Biochemist: What is the starting design, and how does it sit?

Structural biologist: It is an 86-residue helical minibinder against bacterial small ribosomal subunit protein uS9. All structures here are models, so every effect on binding is a prediction rather than a measurement.

Biochemist: The target sequence is MNTISGRRKEATAVVRLTKGTGVVTVNKKSIDEYFGRDVAKMIVRQPLVLTKNAEAYDVDAKVQGGGSFGQAGAIRLAISKALLEENPELRAELKKAGYLTRDSRVKERKKVGLKKARKSPQFSKR

The binder starts as QSVKEILEEQFYEFLKFAEERFYKTGDYEEFLENAQEILEFMKEQVEESEDMDEEEKEELKELFEEEKNNAVKKAKEELEEMKQQQ

This is the structural model for those sequences.
């Protein structure tokens, strides 16, 4: 089982799914210890609950950067990608629920080259 | 079930969880913080959707903001009732 990454805002996560009983660890702590806020825990578990895999896999996540909701979102994306690699047939329901978010790469939309083109679309506003 | 309805259900689930925590703990400041973070997170999910047009996105974000404000108002009223019982 491969290590899969996810990003959200300034948070980055890598996760590894292994067949197991539903144990989720984040940065070597239980999910309950790591996320003191209960809602962040819900975000992490969403893809496993949706696909009825909450007791089929153990999750080992490492996360850094961002705030707790950003980190939870990054982990959620990584888990969703990992589930998709295990069962490609899950793509439609994961995508429809928003857990694959057209993927965070789209948000960084590549800016063309140099910006200092000095556009001066002046008529802007007066 | 549409993508808009799916996001609505997620929002209500999160908000309900935060409300239930408030009713157990009485911690209004925690509830305010949770409610605001839920709103911001869900507005981002709406913006990232490729299955809604801009009008649908704006309608859904406005709905979430209204529902968050309603929940905050209800929690404030509950807090004031708790104070009167003391």

Which parts meet?

Structural biologist: Mainly the binder's first two helices. Its Phe14, Phe17, Ile38 and Phe41 cover a hydrophobic patch formed by the target's Val39, Met42, Ile43 and Phe69. Around that, binder glutamates pair with target Arg8, Lys9, Arg37 and Arg102.

Biochemist: Take Asn34 to Glu with Phe41 to Tyr. Asn34 grazes target Arg37, while Phe41 rests on Arg8, Ile43 and Phe69.

Structural biologist: Predicted affinity decreases sharply. Glu34 hydrogen-bonds to the target's Val39 backbone, and Tyr41 trades packing on Arg8 for a hydrogen bond to Arg76. A hydroxyl may be costly beside the hydrophobic patch, but either edit could be responsible.

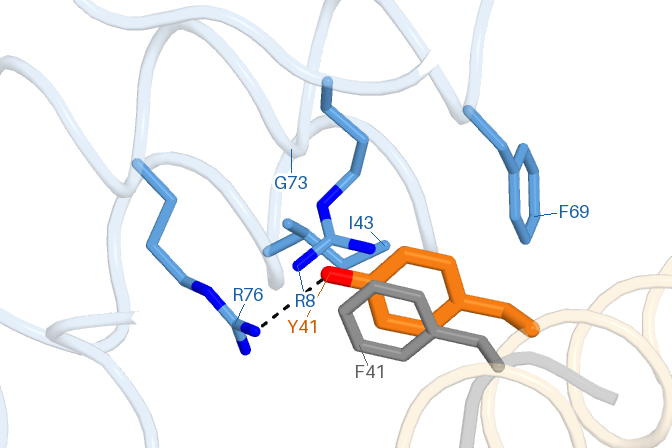
Phe41 to Tyr near Arg8, Ile43, Phe69 and Arg76, with the old side chain gray, the new one orange and target residues blue. Dashes in these pictures mark polar contacts in a single prediction; the text follows the consensus of the predictions, so the two can differ.

Biochemist: What about Gln10 to Asn and Glu48 to Gln? Gln10 hydrogen-bonds to the target's Ala97 backbone, and Glu48 pairs with Arg8.

Structural biologist: The calculation disfavors this variant. Asn10 bonds to target Gln46 instead, and Gln48 lies against Thr101. Losing the original polar contacts may outweigh these gains.

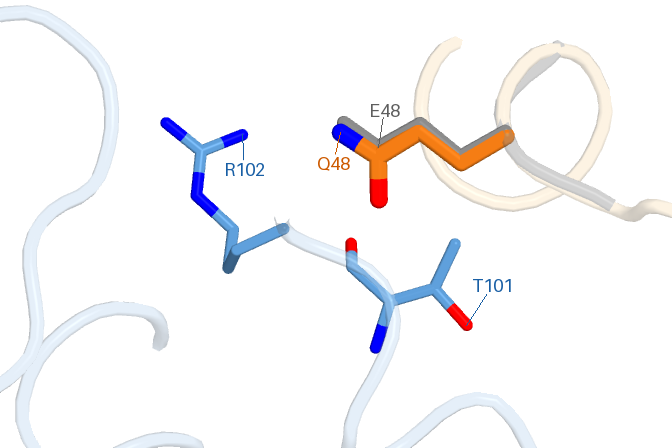
Glu48 to Gln, with target Thr101 and Arg102.

Biochemist: And Val3 to Ile with Ile38 to Val? Val3 brushes target Lys96, and Ile38 sits against Val39.

Structural biologist: It scores below the incumbent, still the starting design. Ile3 stays peripheral, while Val38 touches both Val39 and Phe69 on the target. The contacts offer no clear explanation.

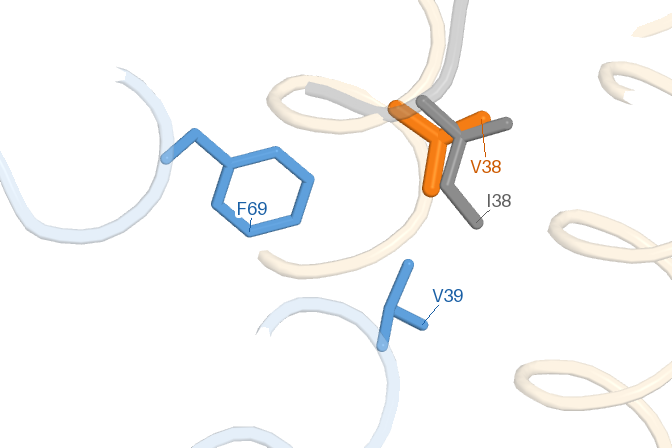
Ile38 to Val, with target Val39 and Phe69.

Biochemist: Suppose Gln10 to His accompanies Phe41 to Tyr, altering the bond to target Ala97 and the ring on Ile43.

Structural biologist: By the model, binding is far less likely, and no reliable complex emerges. Both variants with Tyr41 fare badly, which casts suspicion on it without isolating it.

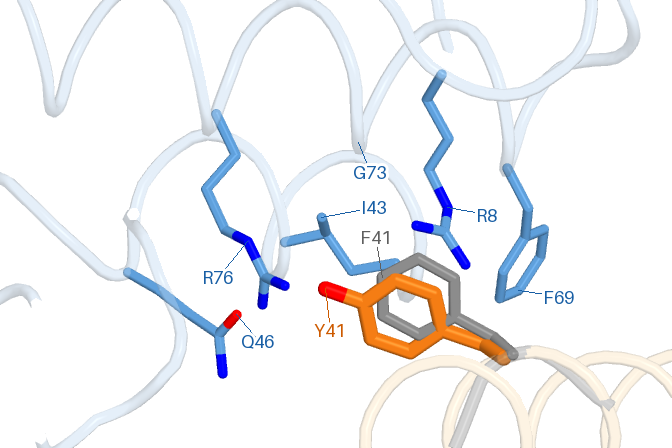
Phe41 to Tyr, overlaid on the incumbent's pose near target Arg8, Ile43, Phe69 and Arg76.

Biochemist: How about Asn34 to Trp and Glu37 to Tyr? The old residues skim target Arg37 and lean on Phe69, respectively.

Structural biologist: Predicted affinity decreases steeply, and the binder's placement is uncertain. Two bulky rings may crowd this edge, and an acid is lost near a basic surface.

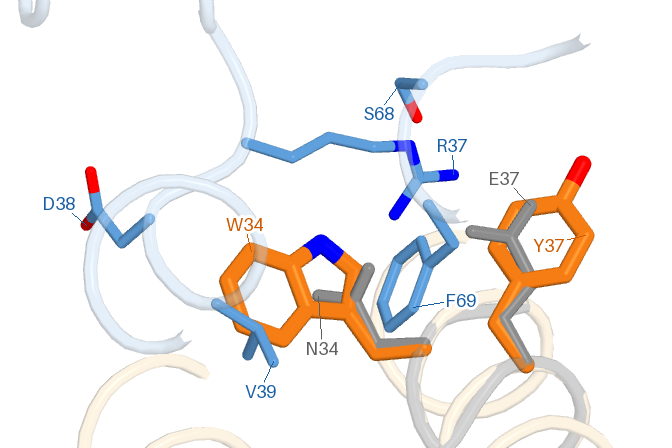
Asn34 to Trp and Glu37 to Tyr, overlaid on the incumbent's pose near target Arg37 and Phe69.

Biochemist: Then Phe14 to His with Glu50 to Lys? Phe14 contacts target Val39, Met42, Ile43 and Gln46, and Glu50 pairs with Arg102.

Structural biologist: This is strongly disfavored by the calculation, with no trustworthy pose to inspect. Plausibly, histidine covers the patch less well and lysine repels the arginine.

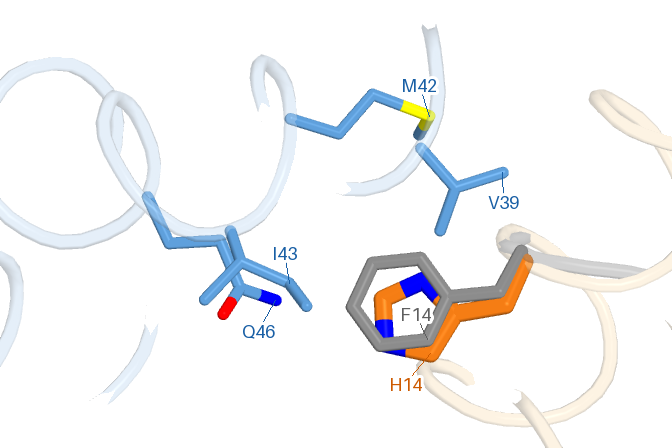
Phe14 to His, overlaid on the incumbent's pose near target Val39, Met42, Ile43 and Gln46.

Biochemist: Consider Asn34 to Asp and Lys61 to Tyr. Asn34 only skims target Arg37, and Lys61, on the third helix, has no lasting target contact.

Structural biologist: Predicted affinity increases, and this becomes the incumbent. Asp34 forms a salt bridge with target Arg37, Phe41 picks up Gly73, and Tyr61 stays off the interface. A short acid seems well placed here, where the earlier Glu34 bonded to backbone instead, though Tyr61 could contribute indirectly.

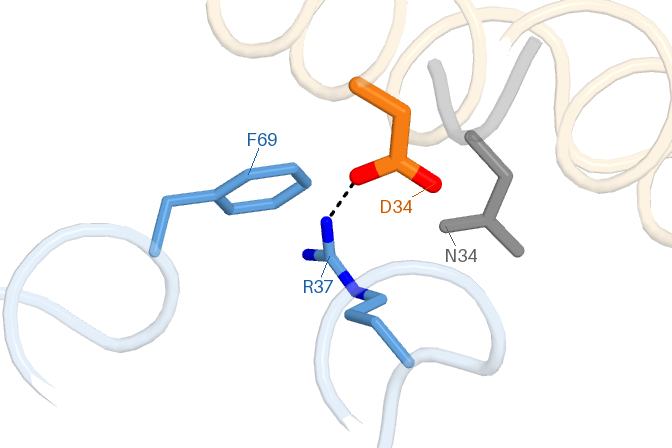
Asn34 to Asp, with target Arg37 and Phe69.

Biochemist: What of Glu37 to Val, Phe41 to Ile and Glu44 to Thr? Glu37 touches target Phe69; Phe41 contacts Arg8, Ile43, Gly73 and Arg76; Glu44 pairs with Arg8 and Lys9.

Structural biologist: Binding becomes much less likely by the model, which finds no convincing arrangement. A central ring and two acids vanish together, and three beta-branched residues may also weaken the helix.

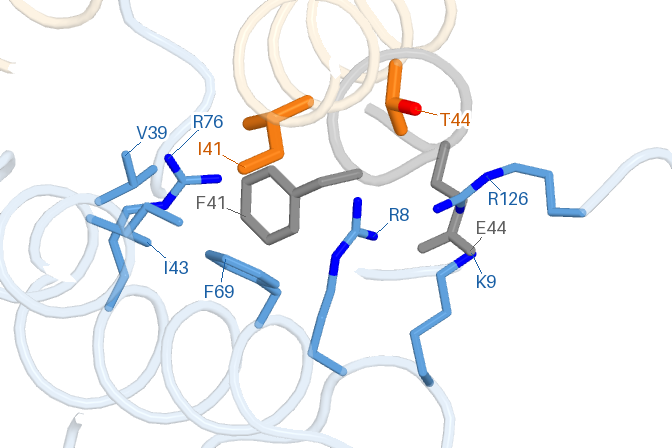
Phe41 to Ile and Glu44 to Thr, with target Arg8, Lys9, Ile43, Phe69 and Arg76.

Biochemist: And Phe17 to Val with Lys43 to Met? Phe17 now lies on target Asp38 and Met42, while Lys43 makes no stable contact.

Structural biologist: The calculation favors it, so both edits carry forward. Val17 nestles against target Asp38 and Val39, and Met43 remains uninvolved. A smaller side chain may fit better, or removing a positive charge may help against this basic target.

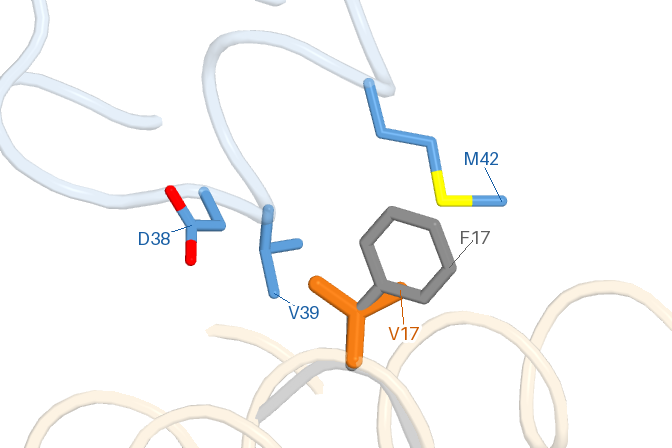
Phe17 to Val, with target Asp38, Val39 and Met42.

Biochemist: Take Phe14 to His, Met43 to Tyr and Asp51 to Thr. Phe14 covers the patch, Met43 has no regular target partner, and Asp51 grazes target Lys95.

Structural biologist: That scores below the incumbent. His14 keeps the patch contacts and hydrogen-bonds to target Gln46, Tyr43 reaches Ala117, Thr51 loses touch, and Ile38 leaves Phe69. Histidine may be too polar here, though again it has company.

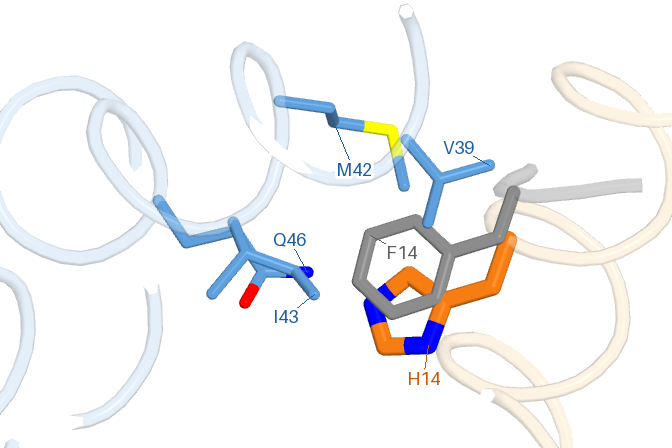
Phe14 to His, with target Val39, Met42, Ile43 and Gln46.

Biochemist: What about Leu7 to His, Glu13 to Asp and Lys24 to Arg? Leu7 brushes target Ala97, Glu13 rests on Met42, and Lys24 holds nothing consistently.

Structural biologist: By the model this is more likely to bind, and it becomes the incumbent. His7 hydrogen-bonds to the target's Lys96 backbone, Asp13 stays on Met42, and Arg24 pairs with Asp38. The pose shifts, with Gln1 releasing Lys96 and Gln45 gaining the Ala97 backbone. New polar anchors at both ends of the first helix probably help, but the credit cannot be divided.

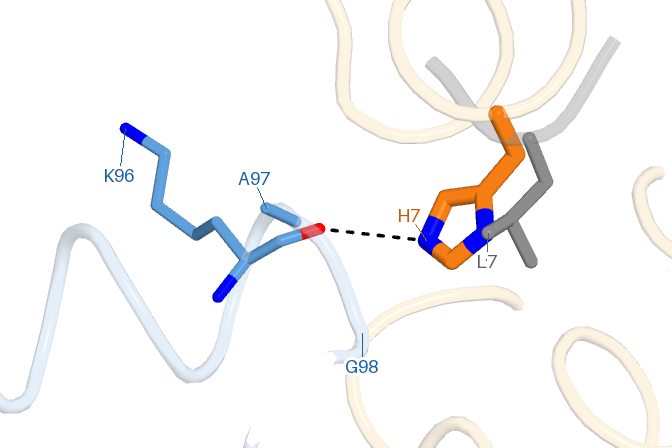
Leu7 to His, with target Lys96, Ala97 and Gly98.

Biochemist: Then Phe14 to Arg, Arg21 to Ala and Glu40 to Phe? Phe14 sits on the patch, Arg21 holds target Asp38 and the Gly36 backbone, and Glu40 skims Arg8 and Lys9.

Structural biologist: There is a large decrease in predicted affinity. In a shifted pose, Arg14 still lies on the patch but brings positive charge close to target Arg76. Ala21 loses both polar links, and Phe40 finds no partner. Repulsion and lost anchoring could both contribute.

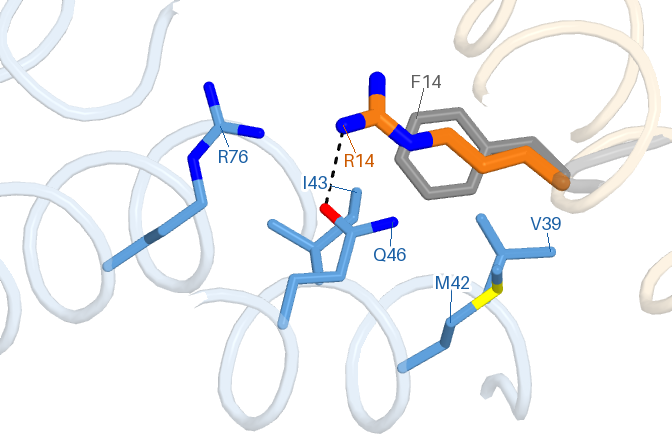
Phe14 to Arg, with target Val39, Met42, Ile43, Gln46 and Arg76.

Biochemist: How about Glu40 to Asp with Glu48 to Pro? Glu40 is marginal near target Arg8 and Lys9, and Glu48 now rests on Thr101.

Structural biologist: Predicted affinity is essentially unchanged, so the incumbent stays. The pose moves, Asp40 grazes target Arg8, and Pro48 meets Thr101 and Ser104. Proline is perhaps tolerated because the helix is ending there.

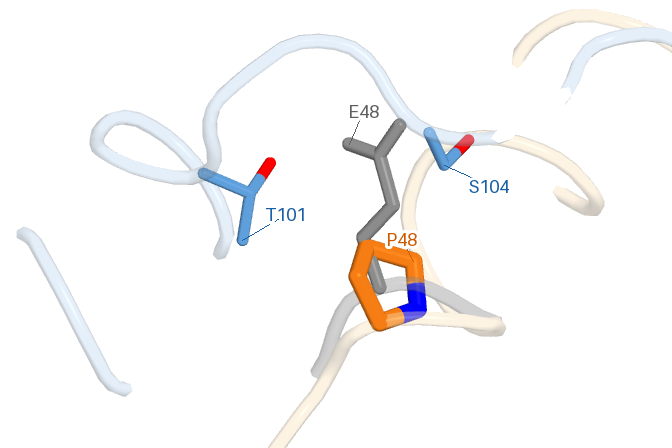
Glu48 to Pro, with target Thr101 and Ser104.

Biochemist: And Ile6 to Leu with Glu44 to Leu? Ile6 touches target Ala97, and Glu44 pairs with Arg8.

Structural biologist: It scores level with the incumbent and is not kept. Leu6 moves to target Lys96, and Leu44 lies along Arg8 and Lys9. Packing against their aliphatic stems may offset the lost salt bridge.

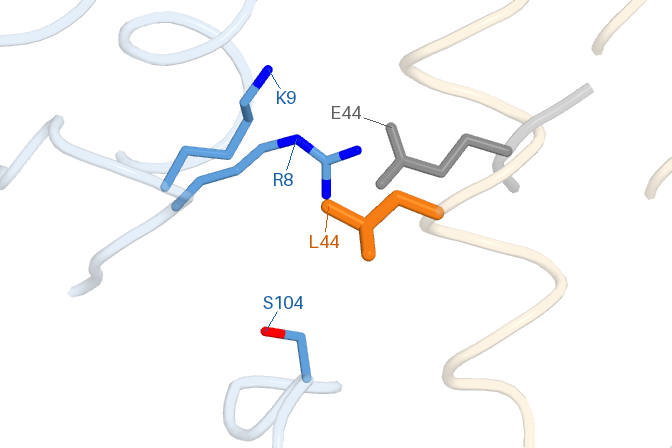
Glu44 to Leu, with target Arg8, Lys9 and Ser104.

Biochemist: Consider Gln45 to Glu and Asp51 to Ser. Gln45 bonds to target Arg76 and the Ala97 backbone and touches Gly98, while Asp51 pairs with Lys95.

Structural biologist: The calculation has no real preference, and the incumbent stands. Glu45 bridges target Arg8 and Arg76, but the pose shifts, both salt bridges to Lys95 disappear, and His7 loses its backbone bond. Gains and losses seem to cancel.

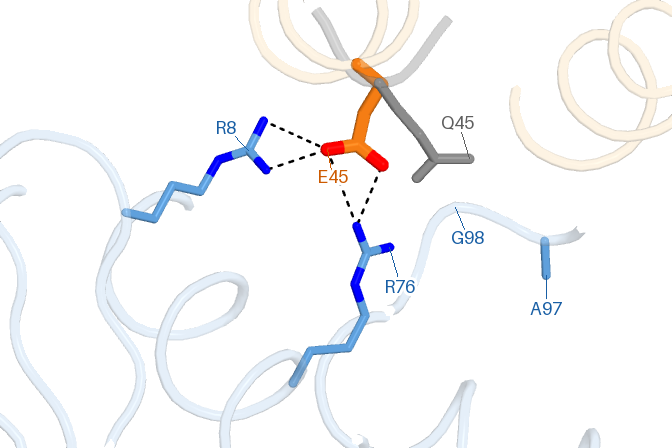
Gln45 to Glu, with target Arg8, Arg76, Ala97 and Gly98.

Biochemist: What of Phe14 to Tyr, on the patch, with Asp51 to Gln, at the salt bridge to target Lys95?

Structural biologist: By the model it is about as likely to bind, so neither edit is retained. Tyr14 preserves the packing and hydrogen-bonds to target Gln46 and Arg76. That may balance Gln51 merely touching Lys95 and His7 releasing Lys96.

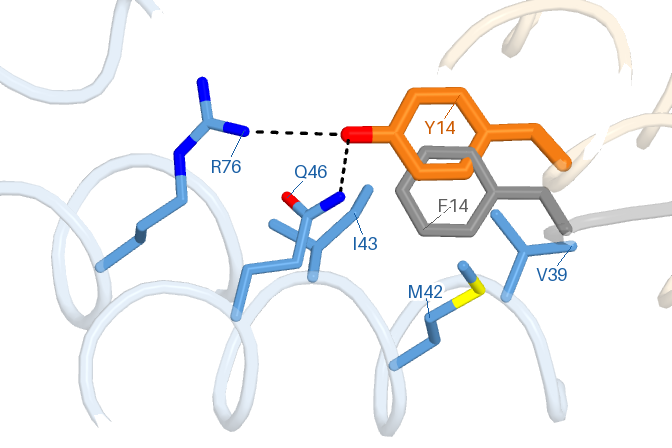
Phe14 to Tyr, with target Val39, Met42, Ile43, Gln46 and Arg76.

Biochemist: Which design is best overall?

Structural biologist: The incumbent, carrying Leu7 to His, Glu13 to Asp, Phe17 to Val, Lys24 to Arg, Asn34 to Asp, Lys43 to Met and Lys61 to Tyr. Its predicted affinity is far above the start's, and its interface is modeled with confidence.

Its sequence is QSVKEIHEEQFYDFLKVAEERFYRTGDYEEFLEDAQEILEFMMEQVEESEDMDEEEKEELYELFEEEKNNAVKKAKEELEEMKQQQ

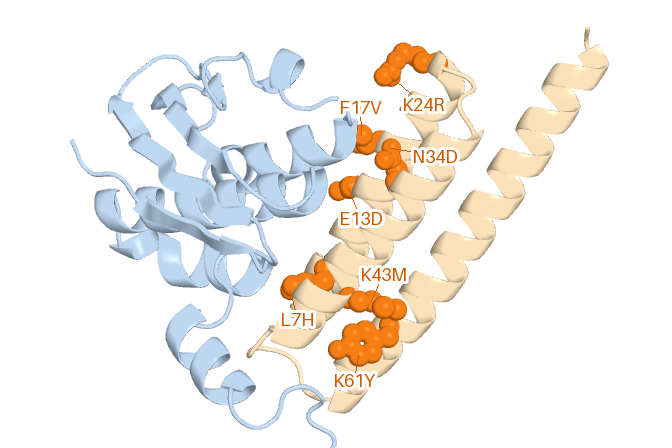
The final complex, with the target pale blue, the binder pale orange and side chains that differ from the start as orange spheres.

Biochemist: So what does this target want from a binder?

Structural biologist: The predictions favor a hydrophobic center: binder Phe14, or tyrosine there, and Phe41 over target Val39, Met42 and Ile43, flanked by Val17 and Ile38. Around it they favor matched charges, with Glu30, Glu33 and Asp34 facing target Arg37, Arg21 and Arg24 facing Asp38, and Glu50 and Asp51 facing Lys95. Binder His7, Gln10 and Gln45 supply hydrogen bonds to the target backbone at Lys96 and Ala97, while positions 44 and 48 appear flexible.

Since every variant combines edits, the warnings are inferences. The predictions argue against replacing binder Phe41, putting histidine or arginine at 14, adding bulky rings at both 34 and 37, and placing positive charge beside the target's arginines.